The starting design is an 80-residue helical minibinder, modelled against strands and loops of its target, a cupin type-2 domain-containing protein from Chloroflexota.

Starting design: GEKEKNKQLQRLFFDMFAKARPFQFRVLKRLEKKGLDINNMSPEEFLKEFKKMKFDEKEEKVMEKYGDEFLKRLEKLVKQ

Target: MPFCNIKSRPELEVAPNAMTKTFWGENMLLSLIKLQPHTEVPTHRHTHEQVGIVLEGEVLLWIGNEQCLLKSGDCFIVPSNVDHGACTEASHSLIADIFSPIREEFIY

Predicted starting complex, target first:
Amino acid sequence: MPFCNIKSRPELEVAPNAMTKTFWGENMLLSLIKLQPHTEVPTHRHTHEQVGIVLEGEVLLWIGNEQCLLKSGDCFIVPSNVDHGACTEASHSLIADIFSPIREEFIY
Amino acid sequence: GEKEKNKQLQRLFFDMFAKARPFQFRVLKRLEKKGLDINNMSPEEFLKEFKKMKFDEKEEKVMEKYGDEFLKRLEKLVKQ
């Protein structure tokens, strides 16, 4: 079924106060992650290449040794096995991420 | 060159305040309000802007813990 129902999709916890809804095809996984205000996704890495776009709010994102404050419409690329993390301050952030290949821990 | 010094600036800022990410967020936000981006700044330019910043009570506590060492290392980087 090619159309996804976001409203009915159960949330998956990525970190405290960081919840995602995921959908996947054969080779790619879409993650719609919401970070509450004052939330941190600690530094981590994964083999999957990740691209993303901030849909709402603001987020500090660090990728390797670089960091950037991102706003709605800003895009980023996380190469395979590169350390990265994120945090919010006063506002929430909604981010769309795409992983390839599929991140199996995000399948449910 | 300028790109290498910028990478050193970003690494220093990232590492020095690793336990104070909200402080990093707020510093970068102040730069953004002036149309500045840490990714395109020299250490000297960043130092000038950083010294102009006025910090609230929570931010001053961060500066009490990490500020002196950060400024010492940043000034060394400016002199390179």

On binder helix 1, Gln10 and Phe14 lie against target Trp62, Glu66 and Gln67. On helix 2, Arg21 rests on target Trp62, and Phe25 covers a hydrophobic patch around target Val59, Leu60 and Leu69. Binder Arg26, Lys29 and Glu32 form salt bridges with target Glu89, Glu58 and Lys71, respectively, while binder loop residue Asn39 hydrogen-bonds to the backbone of target Gln67. All structures and binding effects here are computed estimates that only experiments could confirm.

Q: What does R11D+R21S+F25M do to the starting design, our first parent?

A: It is expected to hurt. In the parent, binder Arg11 only grazes target Asn65, while Arg21 and Phe25 cover the target's Trp62 and hydrophobic patch. The candidate cannot be placed reliably, so lost packing is only a plausible cause, and no single mutation can be blamed.

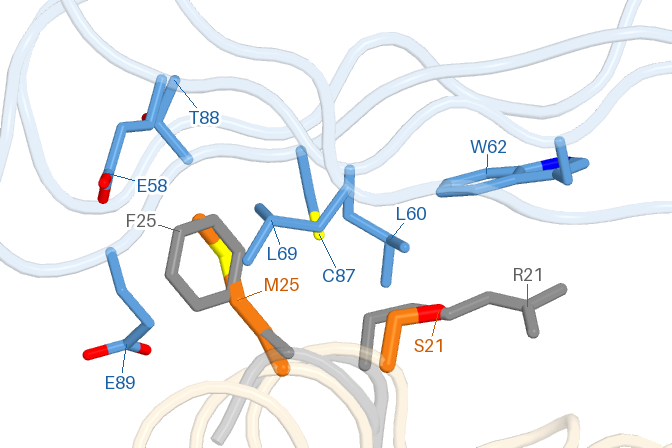
F25M and R21S near target Leu60, Trp62 and Leu69, with old side chains in gray, new ones in orange and target residues in blue. Only one of the repeated predictions is pictured each time, with dashes for its possible hydrogen bonds; the description keeps to bonds found in a majority of the models.

Q: How does F25Y on helix 2 fare?

A: It is predicted to be tolerated, without a gain, so Phe25 stays. Tyrosine keeps the ring on the target's hydrophobic patch and adds a hydrogen bond to target Glu58. That bond may merely repay the cost of taking the hydroxyl out of water.

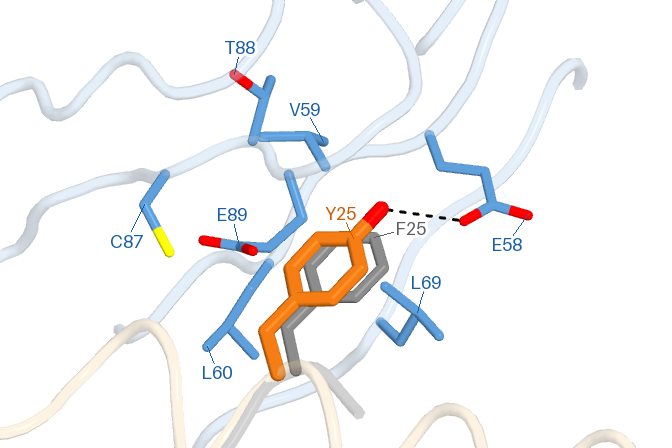
F25Y among target Glu58, Val59, Leu60 and Leu69.

Q: What about E32G, further along helix 2?

A: It scores level with the parent and is not kept. Glycine gives up the salt bridge to target Lys71 but also removes a negative charge near target Glu58. The lost attraction and relieved repulsion may cancel.

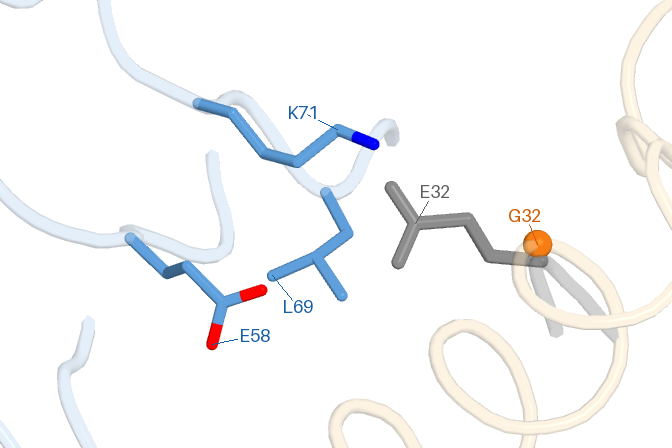
E32G near target Glu58 and Lys71.

Q: What happens with R21I?

A: This is computed to be unfavorable. Binder Arg21 lies on target Trp62, whereas the isoleucine candidate has no dependable binding geometry. Arginine's reach and flat, charged tip probably suit the indole ring better than a short, branched chain.

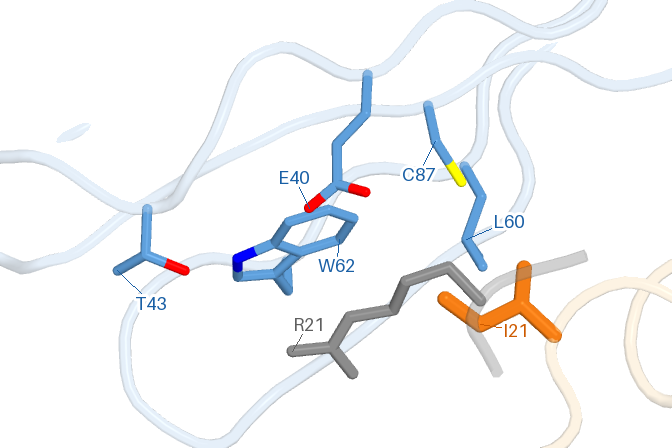
R21I near target Glu40, Trp62 and Cys87.

Q: How does the loop mutation I38R compare?

A: It scores far above the parent and replaces it. Binder Ile38 hardly reaches target Gln67, but arginine settles against target Leu69. Binder Phe14, Phe25 and Arg26 also gain packing, although Gln10 loses a backbone hydrogen bond and Glu32 some packing. The benefit may come from a resettling of the whole interface.

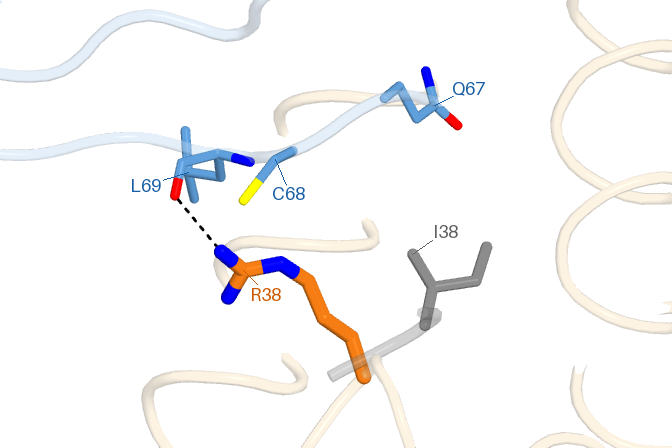
I38R beside target Gln67, Cys68 and Leu69.

Q: With Arg38 in place, what does F14N do?

A: It is predicted to be tolerated, and the parent stays. On helix 1, Phe14 spans target Trp62, Asn65, Glu66 and Gln67, while asparagine meets only Asn65. The large ring apparently adds little on this mostly polar stretch.

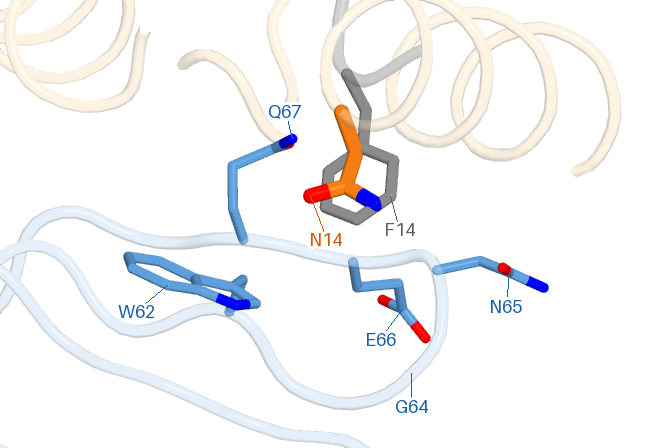
F14N near target Trp62, Asn65 and Gln67.

Q: And Q10V, a helical turn earlier?

A: It is expected to hurt. Binder Gln10 has no lasting contact in this parent, and valine only brushes target Gln67. Elsewhere, binder Arg38 gains a salt bridge to target Glu66, while Phe25 leaves target Cys87. These mixed shifts do not clearly explain the decline.

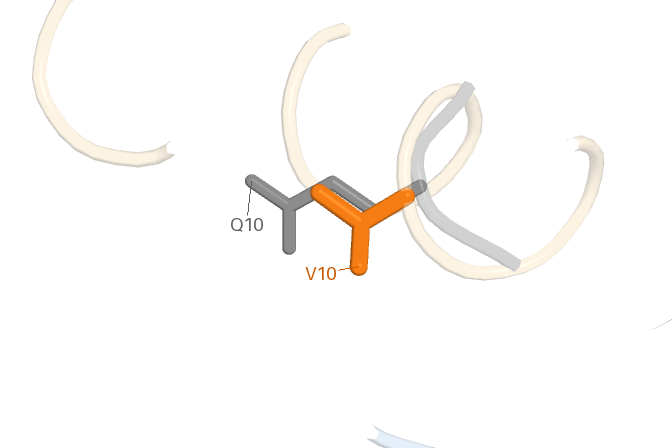
Q10V, with no target residue close enough to be drawn.

Q: What comes of F14K+F25M+E32Q?

A: The combination is predicted to be severely damaging. Binder Lys14 and Met25 keep most of the old contacts, and Gln32 trades the salt bridge to target Lys71 for a hydrogen bond to the backbone of target Leu69. Flexible methionine may fill the hydrophobic patch less well than a ring, but its effect is not isolated.

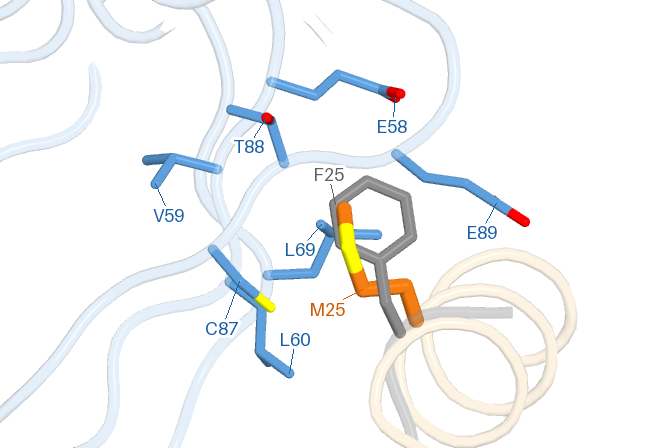
F25M among target Val59, Leu60 and Leu69.

Q: How does R11K+R21K turn out?

A: It scores below the parent, despite preserving charge. Binder Lys11 loosens the contact with target Asn65, and Lys21 keeps target Trp62 but loses target Glu40. Together with R21I, this suggests that arginine's shape matters at binder position 21, though either mutation could contribute here.

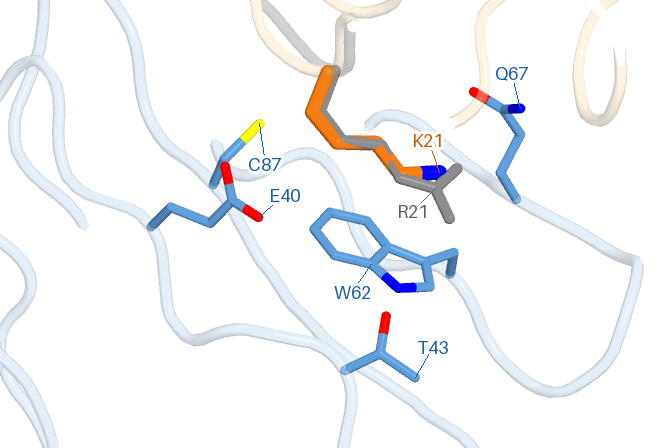
R21K near target Glu40 and Trp62.

Q: What is the effect of R21Q+L28I+E32K, all on helix 2?

A: It is computed to be strongly unfavorable. In the parent, Arg21 meets target Glu40 and Trp62, Leu28 meets target Gln67, and Glu32 pairs with target Lys71. Lysine could turn that last attraction into repulsion, but the candidate's placement is too uncertain to tell.

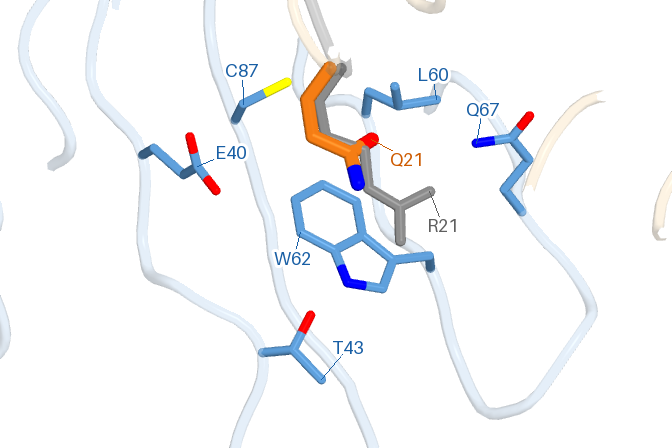
R21Q near target Glu40, Trp62 and Gln67.

Q: Where does Q10V+F14N+R73K land?

A: It is predicted to be highly advantageous and becomes the parent. Binder Val10 now rests against target Glu66, and Asn14 exchanges broad aromatic packing for a hydrogen bond to the backbone of target Gly64. Binder Leu28 gains contact with target Leu69, and Arg38 gains a hydrogen bond to target Gln67. Position 73 on helix 4 has no stable contact before or after.

On the same parent, Q10V alone is unfavorable and F14N alone is neutral. The smaller side chains may together let helix 1 seat differently, although a contribution from R73K cannot be excluded.

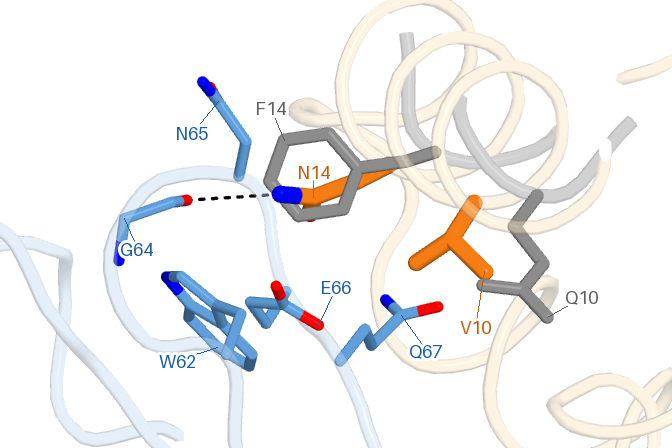
F14N and Q10V beside target Gly64, Asn65, Glu66 and Gln67.

Q: How does V10I+P22F compare with this parent?

A: It scores below it. Binder Ile10 meets target Glu66 as valine does, and Phe22 on helix 2, like proline, only skims target Glu89. Binder Asn14, however, loses its hydrogen bond to the backbone of target Gly64. Extra bulk at either site may nudge helix 1 out of position.

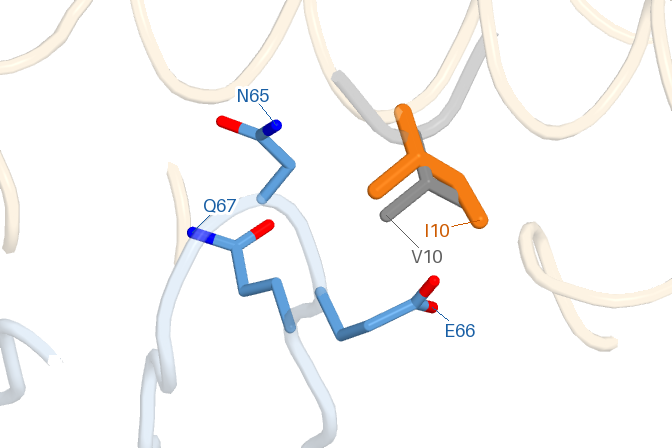
V10I near target Asn65, Glu66 and Gln67.

Q: What does R11S on helix 1 do?

A: It is expected to help and is carried forward. Binder Arg11 presses against target Asn65, which serine scarcely reaches. Less bulk may suit this target loop, but no new contact accounts for the gain.

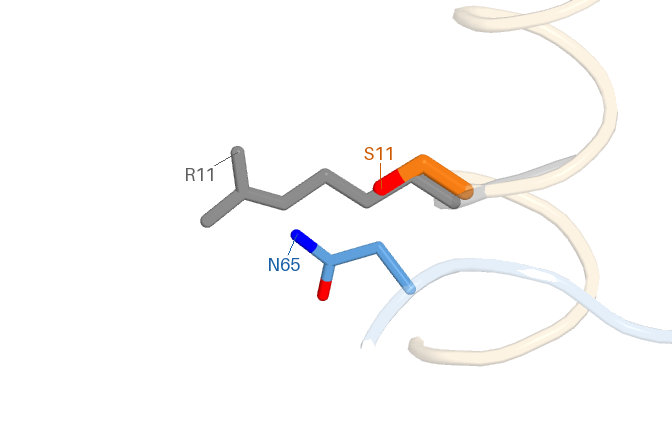
R11S near target Asn65.

Q: What happens with L28A on helix 2?

A: It is predicted to be severely damaging. Alanine still touches target Leu69 but offers much less hydrophobic surface than leucine, and binder Arg38 loses its hydrogen bond to the backbone of target Gln67. Binder Leu28 may both cover the target and support the neighboring binder loop.

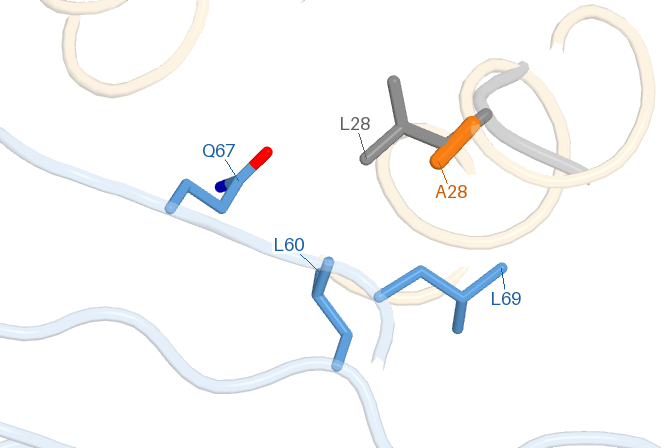
L28A near target Leu60, Gln67 and Leu69.

Q: How does E2A+S11A+R38I fare?

A: It scores about even with the parent and is not kept. Binder position 2 has no lasting target contact either way, Ala11 rests on target Asn65, and Ile38 gives up arginine's hydrogen bonds to target Gln67. Meanwhile, binder Val10 gains a backbone hydrogen bond to that glutamine, and Asn14 gains packing. Helix 1 may be compensating, which suggests that the value of Arg38 depends on its surroundings.

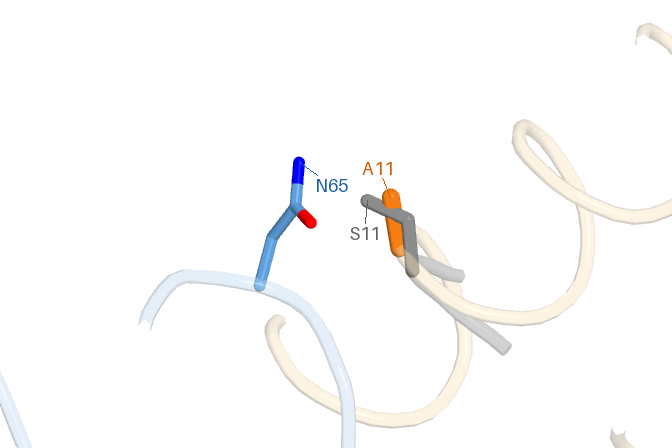
S11A beside target Asn65.

Q: What comes of R26H+K29F+E32Y on helix 2?

A: It is computed to be strongly unfavorable. The parent's residues form salt bridges with target Glu89, Glu58 and Lys71, while the candidate finds no reliable placement. Aromatic rings probably match this charged surface poorly. Since E32G is tolerated in the starting design, the other substitutions or tyrosine's bulk are likelier causes than the loss of Glu32 itself.

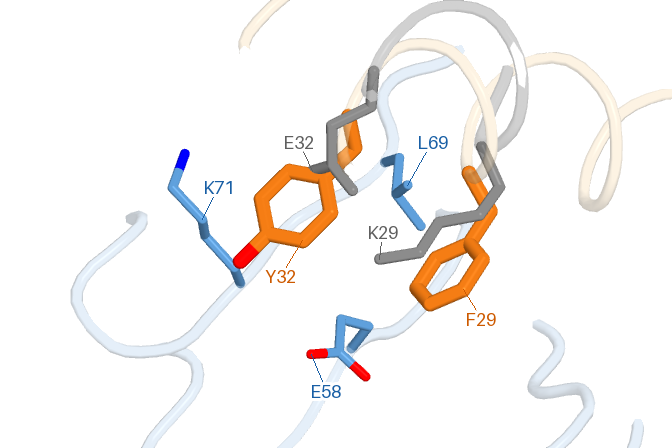
K29F and E32Y near target Glu58, Leu69 and Lys71.

Q: Where does D15H+K58E land?

A: It scores above the parent and takes its place. On helix 1, Asp15 only grazes target Asn65, whereas histidine hydrogen-bonds to it, and binder Asn14 gains packing against target Gln67. Binder position 58, on helix 4, has no stable contact before or after. The new bond is a plausible cause, but the two mutations are not tested separately.

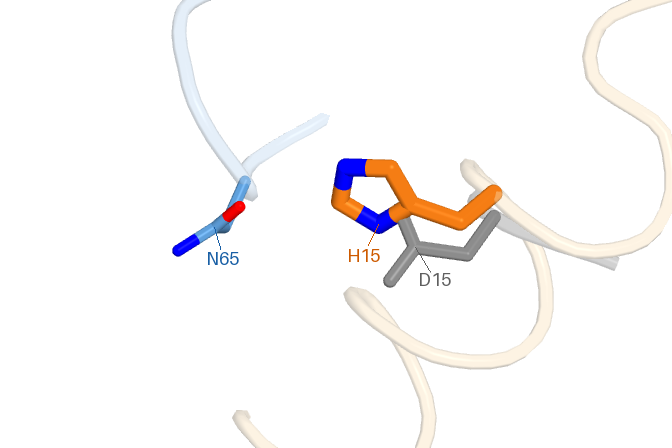
D15H beside target Asn65.

Q: What is the effect of K29S+R38F?

A: It is expected to hurt. Binder Ser29 loses lysine's salt bridge to target Glu58 and most of its contact with target Leu69, while Phe38 cannot replace arginine's hydrogen bonds to target Gln67. Helix 1 gains some contacts but loses others, including the bond from His15 to target Asn65. The lost polar interactions probably outweigh the gains.

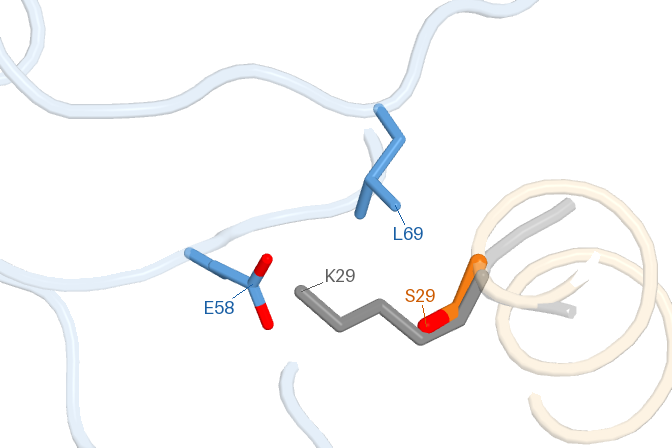
K29S near target Glu58 and Leu69.

Q: How does the loop mutation N39M turn out?

A: It is computed to be unfavorable. Binder Asn39 hydrogen-bonds to the backbone of target Gln67, which methionine merely brushes. An exposed stretch of strand backbone likely prefers an amide partner to a nonpolar chain.

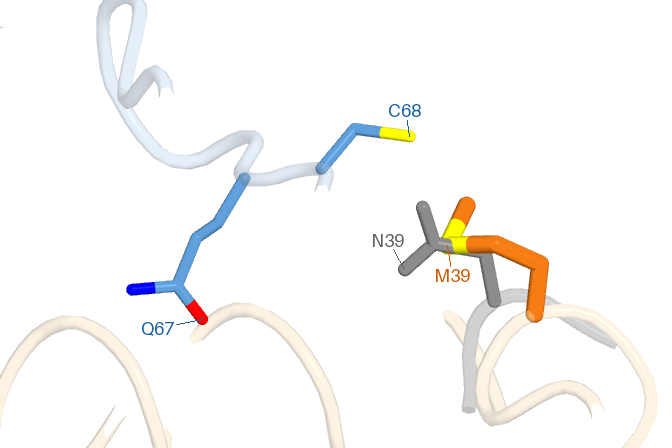
N39M near target Gln67 and Cys68.

The best design overall carries Q10V+R11S+F14N+D15H+I38R+K58E+R73K. It scores far above the starting design, and its interface is predicted with confidence.

Final design: GEKEKNKQLVSLFNHMFAKARPFQFRVLKRLEKKGLDRNNMSPEEFLKEFKKMKFDEEEEKVMEKYGDEFLKKLEKLVKQ

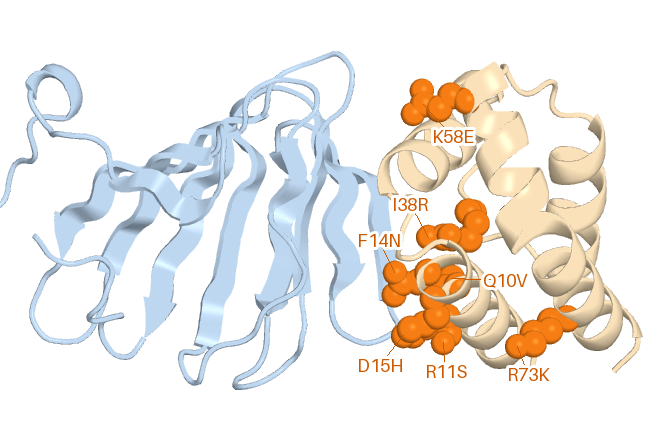
The whole final complex, with the target in pale blue, the binder in pale orange and side chains that differ from the start as orange spheres.

Against this target, the predictions favor a binder anchored by helix 2: an aromatic ring at position 25 over target Val59, Leu60 and Leu69, leucine at 28 against target Leu69, and arginine at 21 on target Trp62. Positive side chains at binder positions 26 and 29 complement target Glu89 and Glu58, although they are changed only in combinations, while binder Glu32 appears dispensable.

Along target Gly64 to Gln67, the predictions favor compact side chains and well-placed hydrogen bonds. On binder helix 1, that means Val10 together with Asn14, a small residue at 11 and probably histidine at 15. In the binder loop, Asn39 and, depending on context, Arg38 supply bonds to target Gln67. The changes to avoid on the binder are replacing Arg21, shrinking Leu28, making position 39 nonpolar, covering the salt-bridge positions with aromatic rings and, less certainly, giving up the ring at 25.